# Mutating a minibinder against a RelE/ParE family toxin

The target is a type II toxin-antitoxin system RelE/ParE family toxin.

Target sequence: MSTNIVYTEAFENMTDDQINYLSLWSEEDVVVERIENLVEKFESNITDNPEMYPPCHELTTLGVYNIRQFSFGGFKLLYEYHEHIDTAAALALVRDRQDLQSMLVDYCLIHK

Starting binder sequence: NAVVDILRERFYELAARASPEDEARYRRRFQTLYRAYEATGDLERFKRRAGVLYLQLMRTVTAYRLERAAQ

Structure prediction before any mutation:
């Protein structure tokens, strides 16, 4: 039995933001491939073990305990596992060196 | 302050996508942050806390929508 994976509107918008930002310094198709590789690895790894990755430490210090972090290729994918419906929801895509709280504010200011 | 107004607008728009109970709860939580900002003038603290609260609202709305889809 395989865990269902859903990608939220916020995750998709942040993915677009990362592509637009990083394309200033690299070719867009290279940036897209990095993110596609991350998504592929995420899906292959959590399908049978959705809780294998640890809680996001930054968020636990802020009192948010249910969001897990998958780190790959210079990015952090933040997700929550909903056990009763066996579903992992990808909530955010953040660069390793990006300040999470600042990124959340910027996202809120930019996206409707 | 324009930044605070935009954050309030985006927050309430997202809260409207939650259950009625959660919408009311998160509007109250935001109001608490806003009152603290009014009392201190500390915009950076307000922004940091509002960002985290927005993330919690996002996960709440996501959970609500997933539950409805599963029914």
């Amino acid at each position: 039995m395989s865990t269902n994976i859903v990608y939220t509107e916020a995750f998709e918008n942040m993915t677009d933001d990362q592509i637009n930002y990083l394309s200033l310094w690299s070719e867009e198709d290279v940036v897209v491939e990095r993110i596609e590789n991350l998504v592929e690895k995420f899906e292959s790894n959590i399908t049978d073990n959705p809780e294998m990755y640890p809680p996001c430490h930054e968020l636990t210090t802020l009192g948010v305990y249910n969001i897990r972090q998958f780190s790959f290729g210079g990015f952090k994918l933040l997700y929550e596992y909903h056990e009763h419906i066996d579903t992992a929801a990808a909530l955010a895509l953040v660069r390793d060196r990006q300040d999470l709280q600042s990124m959340l504010v910027d996202y809120c200011l930019i996206h409707k | 302050n324009a930044v605070v107004d935009i954050l309030r607008e985006r927050f309430y728009e997202l809260a409207a996508r939650a259950s009625p109970e959660d919408e009311a709860r998160y509007r109250r939580r935001f109001q608490t942050l806003y009152r603290a900002y009014e009392a201190t003038g500390d915009l950076e603290r307000f922004k940091r806390r509002a960002g985290v609260l927005y993330l919690q609202l996002m996960r709440t709305v996501t959970a609500y929508r997933l539950e409805r889809a599963a029914q």

All structures and changes in binding described here are computed predictions, and none has been confirmed by measurement.

(1) The variant with Arg48 to Tyr, Val52 to Ser and Leu55 to Met is predicted to bind far less tightly than the starting design, which remains the incumbent, or best design so far. All three mutations lie in binder helix 3. Tyr48 adds contact with target Leu62, and Met55 keeps the leucine's partners. Ser52 gains a hydrogen bond to the backbone of target Leu62 but loses target Gln101. Serine may suit this greasy spot poorly, though its effect is not isolated.

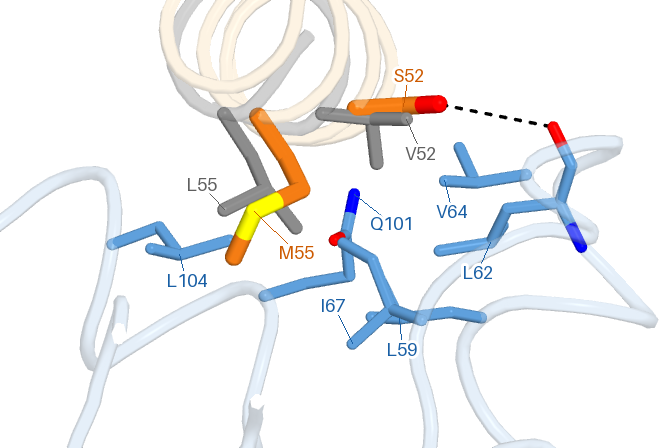
Leu55 to Met and Val52 to Ser, with old side chains gray, new ones orange, and target residues, including Leu59, Leu62 and Gln101, blue. Here and below, any dashes link polar atoms that lie close in one sampled model; a bond that most other predictions lack is treated as absent in the text.

(2) The variant with Ile6 to Arg, Gln56 to Met and Arg59 to His is set against the incumbent, and its predicted binding is far inferior. No reliable complex emerges, so the new contacts are unknown. The mutations plausibly disrupt both the hydrophobic contact of Ile6, in helix 1, with target Leu109 and the salt bridge from Arg59 to target Glu80.

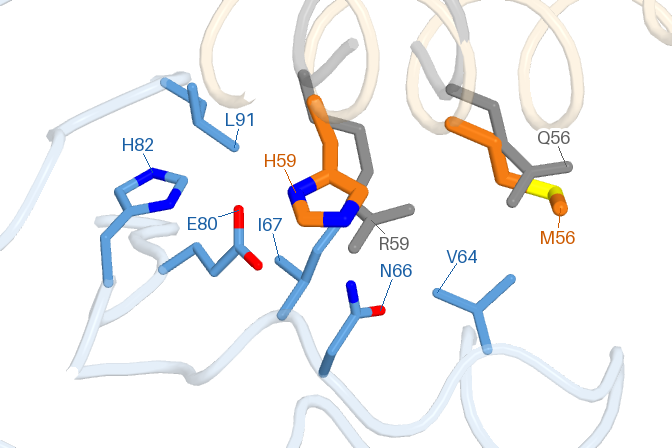
Arg59 to His and Gln56 to Met, with target Val64, Asn66, Ile67 and Glu80.

(3) Against the incumbent, the variant with Ile6 to Leu and Met58 to Leu roughly ties on predicted affinity and is not kept. Leu6 still meets target Leu109, and Leu58 rests against target Ala10, which methionine only grazed. That gain may be offset elsewhere, as binder Val3 leaves target Leu109 and binder Arg10 loses its hydrogen bond to the backbone of target His111.

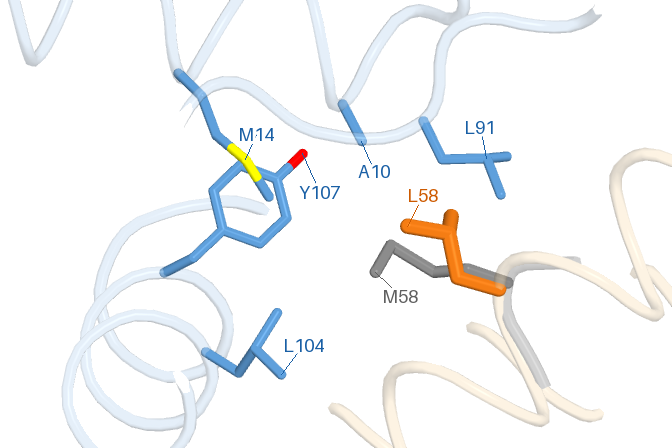
Met58 to Leu, with target Ala10, Leu104 and Tyr107.

(4) Once Arg49 to Ala is introduced, binding is expected to increase, and this variant becomes the incumbent. Arg49, in helix 3, has no stable partner on the target, and alanine only brushes target Gln101. Binder Arg59 gains a hydrogen bond to target Asn66, but the contacts at position 49 do not themselves explain the improvement.

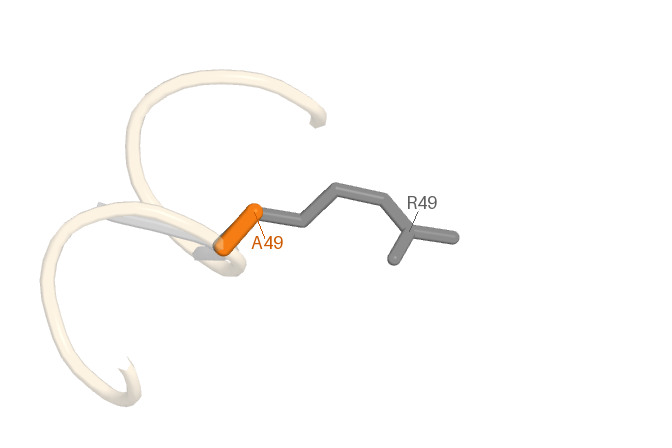
Arg49 to Ala, with no target residue near enough to be drawn.

(5) The variant with Ile6 to Leu, Gly51 to Tyr and Gln56 to Glu is predicted to bind far less tightly than the incumbent. It cannot be placed on the target with confidence. Binder Gly51 lies close to target Leu104 and Val105, where a tyrosine ring may not fit, and Glu56 would bring a charge beside nonpolar target Val64.

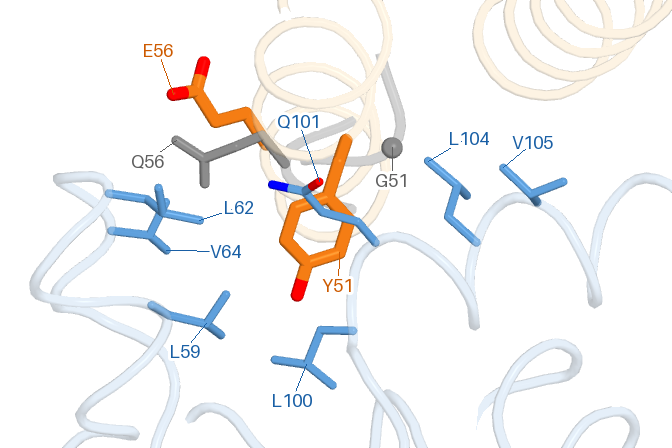
Gly51 to Tyr and Gln56 to Glu, with target Val64, Leu104 and Val105.

(6) The variant with Leu7 to Val and Ala70 to Trp is compared with the incumbent, and its modelled binding is inferior. Leu7, in helix 1, sits against target Cys108 and Leu109, which the shorter valine scarcely reaches. Trp70, near the binder's end, makes fuller contact with target Ile85, apparently without compensating.

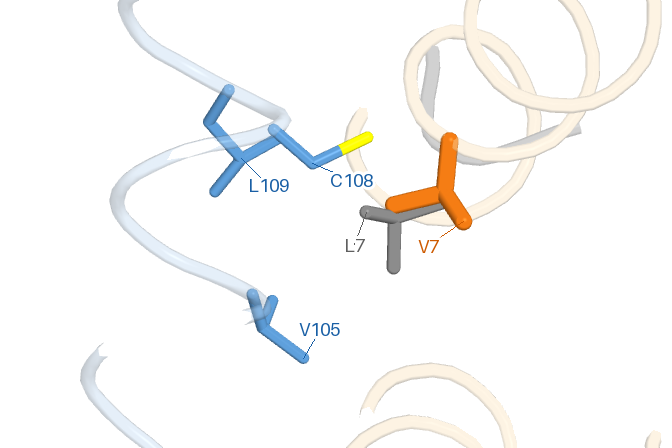
Leu7 to Val, with target Val105, Cys108 and Leu109.

(7) Against the incumbent, the Arg59 to Lys variant roughly ties on computed affinity and is not adopted. Lysine preserves the salt bridge to target Glu80 and the contact with Ile67, while trading target Asn66 for Val64 and a hydrogen bond to the Tyr65 backbone. Either long, positive side chain seems to serve.

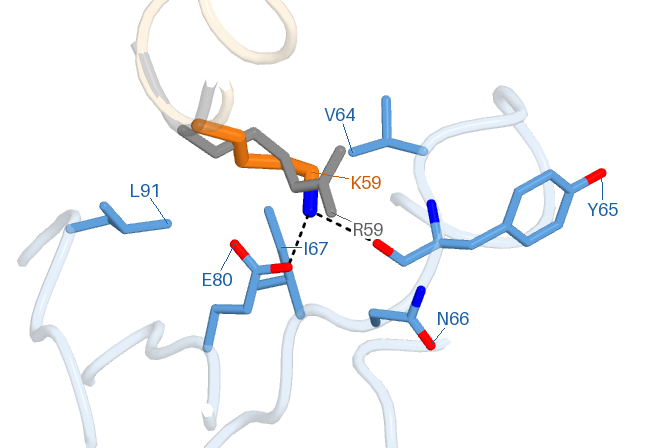
Arg59 to Lys, with target Val64, Tyr65, Asn66, Ile67 and Glu80.

(8) With Arg59 to Leu, binding is expected to fall far below that of the incumbent. Leucine touches target Ile67, Glu80 and Leu91 but can form neither the salt bridge nor the hydrogen bond. Read beside the lysine variant, this suggests that hydrophobic contact cannot replace a charged partner for target Glu80.

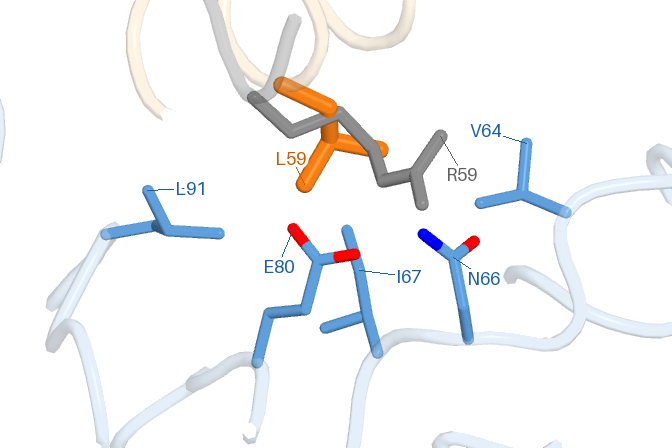
Arg59 to Leu, with target Ile67, Glu80 and Leu91.

(9) The variant with Arg10 to Trp, Leu55 to Val and Met58 to Trp is predicted to bind far less tightly than the incumbent. Its bound arrangement is uncertain. In the incumbent, Arg10 of helix 1 touches target Cys108, and Leu55 nestles among target Leu59, Ile67 and Leu104. Valine may underfill that hydrophobic patch, while the two tryptophans may crowd the interface.

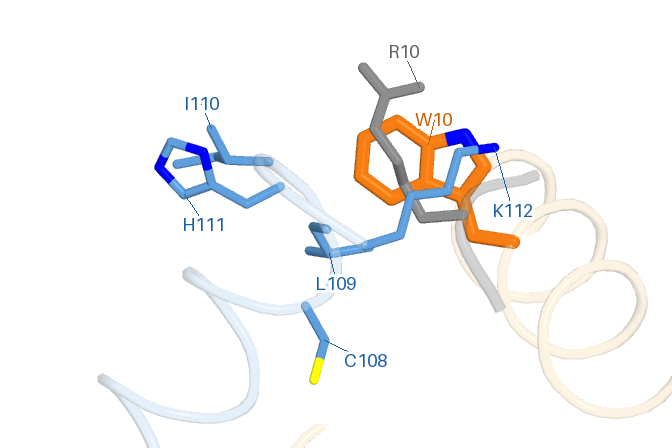
Arg10 to Trp, with target Cys108, Leu109, His111 and Lys112.

(10) The Leu7 to Lys variant is set against the incumbent, and its computed binding is far inferior. Lysine gives up target Cys108 and Leu109 to touch Val105 and hydrogen-bond to its backbone. Farther away, binder Arg59 loses its hydrogen bond to target Asn66. The likely cost is a charge where leucine covered a nonpolar surface.

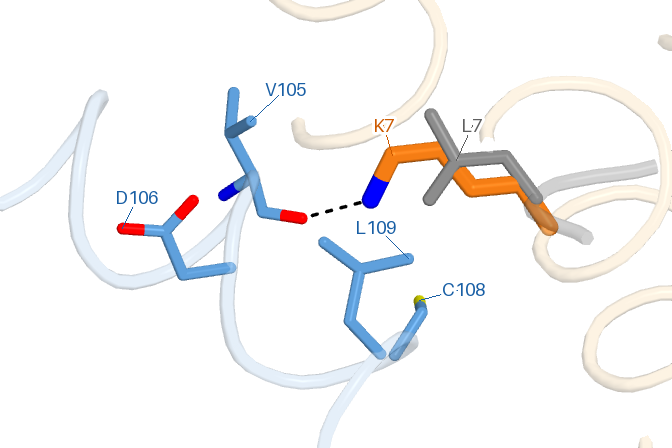
Leu7 to Lys, with target Val105, Asp106, Cys108 and Leu109.

(11) Against the incumbent, the variant with Tyr54 to Val and Leu55 to Tyr loses heavily on predicted affinity. There is no dependable model of its contacts. Valine may fall short of target Tyr107 and Cys108, which binder Tyr54 reaches, and a tyrosine at 55 may be too large for the space between target Leu59, Ile67 and Leu104.

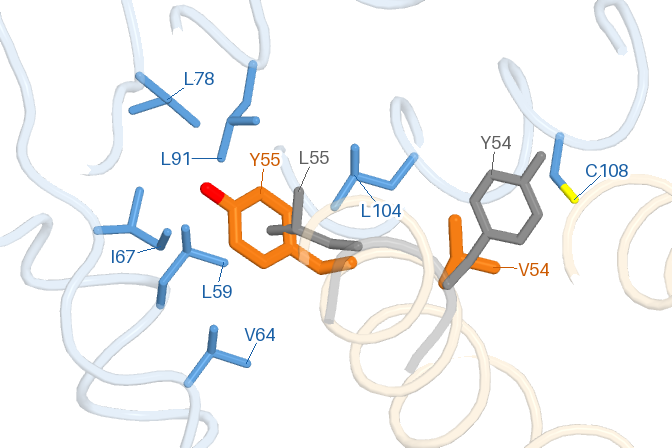
Leu55 to Tyr and Tyr54 to Val, with target Leu59, Ile67, Leu104 and Cys108.

(12) Once Gly51 to Ala, Tyr54 to Ile and Arg59 to Lys are introduced, binding is expected to increase, and all three join Ala49 in the incumbent. Ala51 reaches target Gln101, while Ile54 keeps target Cys108 and exchanges Tyr107 for Val105. Lys59 retains the salt bridge to target Glu80. Nearby, binder Leu55 shifts from target Ile67 to Val64. Since lysine alone made little difference, the gain probably comes from position 51, position 54 or the combination.

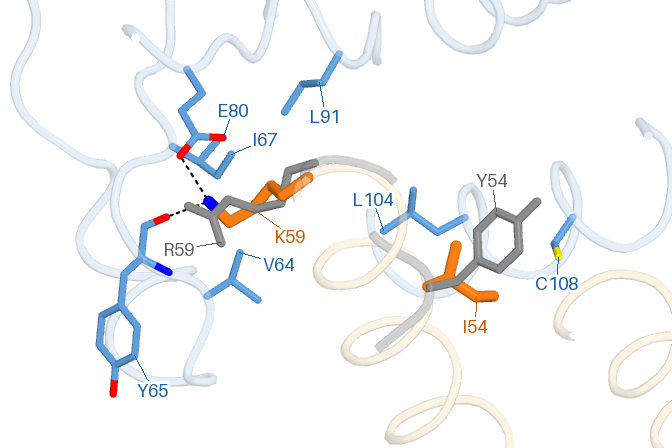
Arg59 to Lys and Tyr54 to Ile, with target Tyr65, Glu80, Leu104 and Cys108.

(13) The variant with Leu7 to Trp and Arg10 to Val is predicted to bind far less tightly than the incumbent. Trp7 gains target Leu104 but loses Leu109, and Val10 cannot make the arginine's hydrogen bond to the backbone of that same Leu109. Binder Ile54 also parts from target Val105, hinting that the large ring disturbs its neighbours.

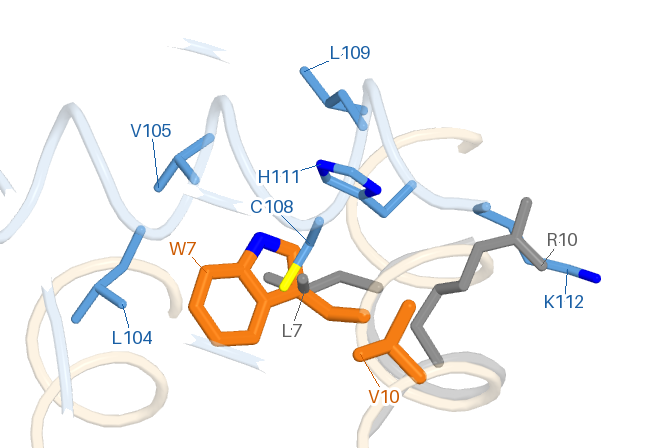
Leu7 to Trp and Arg10 to Val, with target Leu104, Val105, Cys108 and Leu109.

(14) The variant with Lys47 to Ile and Lys59 to Phe is compared with the incumbent, and its modelled binding is far inferior. Position 47, in helix 3, keeps its contact with target Val105. Phe59 lies against target Ile67, Leu78, Tyr79, Glu80 and Leu91 but forfeits the salt bridge and the hydrogen bond to target Tyr65. As with leucine here, the missing charge is the likeliest cause.

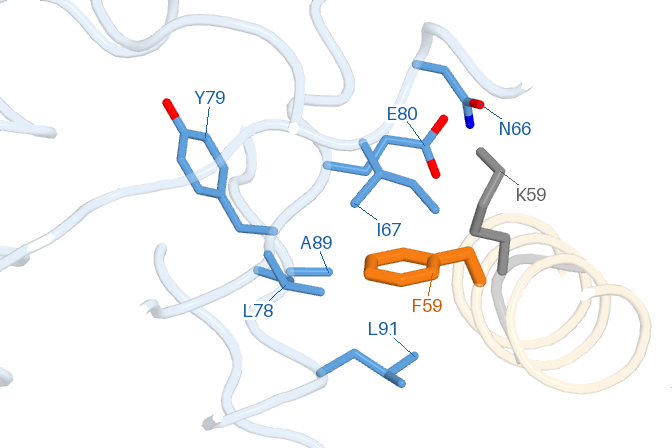
Lys59 to Phe, with target Ile67, Leu78, Tyr79, Glu80 and Leu91.

(15) Against the incumbent, the variant with Ile6 to Tyr and Thr62 to Lys loses by a wide margin on predicted affinity. No trustworthy bound structure is obtained. Thr62, in helix 3, rests on target Leu91, where a long, charged side chain may fit badly, and tyrosine may match target Leu109 less well than isoleucine does.

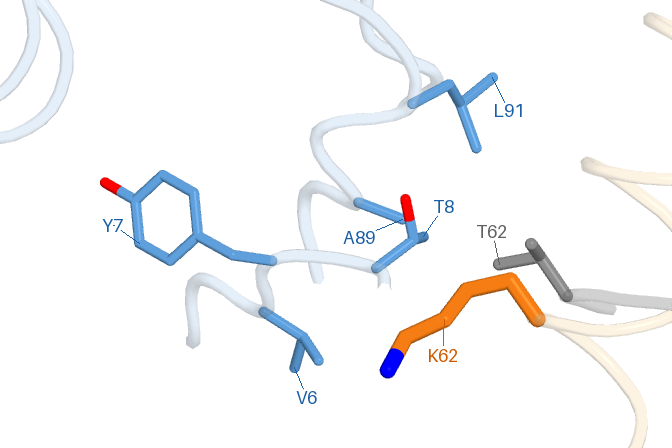
Thr62 to Lys, with target Val6, Thr8, Ala89 and Leu91.

(16) With Ile6 to Leu and Met58 to Leu, binding is expected to increase over the incumbent, and both are kept. As in variant 3, Leu6 holds target Leu109, binder Val3 lets go of it, and Leu58 firms up a marginal contact with target Ala10. This time binder Arg10 loses no hydrogen bond and gains contact with target Leu109, which may explain why a previously neutral pair helps in this background.

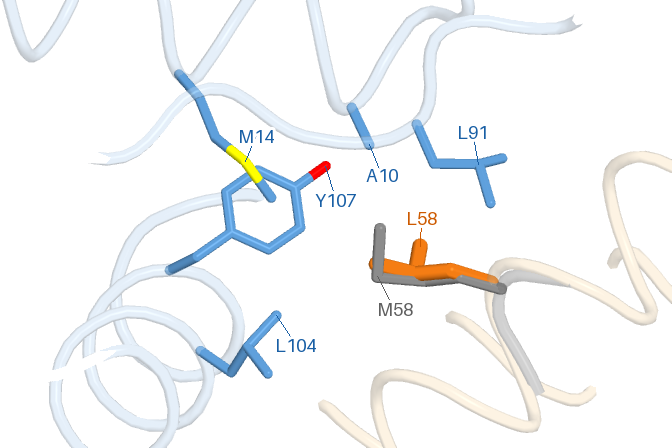
Met58 to Leu, with target Ala10, Met14, Leu91 and Leu104.

The best design overall is variant 16, which carries Ile6 to Leu, Arg49 to Ala, Gly51 to Ala, Tyr54 to Ile, Met58 to Leu and Arg59 to Lys. It is predicted to bind far better than the starting design, and its interface is modelled with confidence.

Final binder sequence: NAVVDLLRERFYELAARASPEDEARYRRRFQTLYRAYEATGDLERFKRAAAVLILQLLKTVTAYRLERAAQ

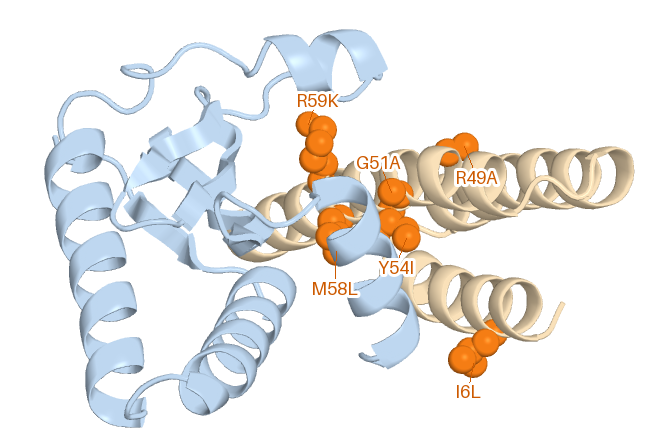
The final complex, with the target pale blue, the binder pale orange, and side chains that differ from the start as orange spheres.

Against this target, the predictions favor aliphatic side chains of moderate size together with a well-placed positive charge. The clearest evidence concerns binder position 59, which needs lysine or arginine opposite target Glu80, and position 7, where leucine covers target Val105, Cys108 and Leu109. Alanine is also preferred to arginine at 49, for unclear reasons.

Combined mutations give less direct support to binder Leu6 and Arg10 beside target Leu109, to binder Ala51, Val52, Ile54 and Leu55 across the surface around target Leu62 and Leu104, and to binder Leu58 and Thr62 at target Ala10 and Leu91. The predictions disfavor a hydrophobic residue at 59, lysine at 7 and, more tentatively, new aromatic bulk at 6, 7, 10, 51, 55 or 58.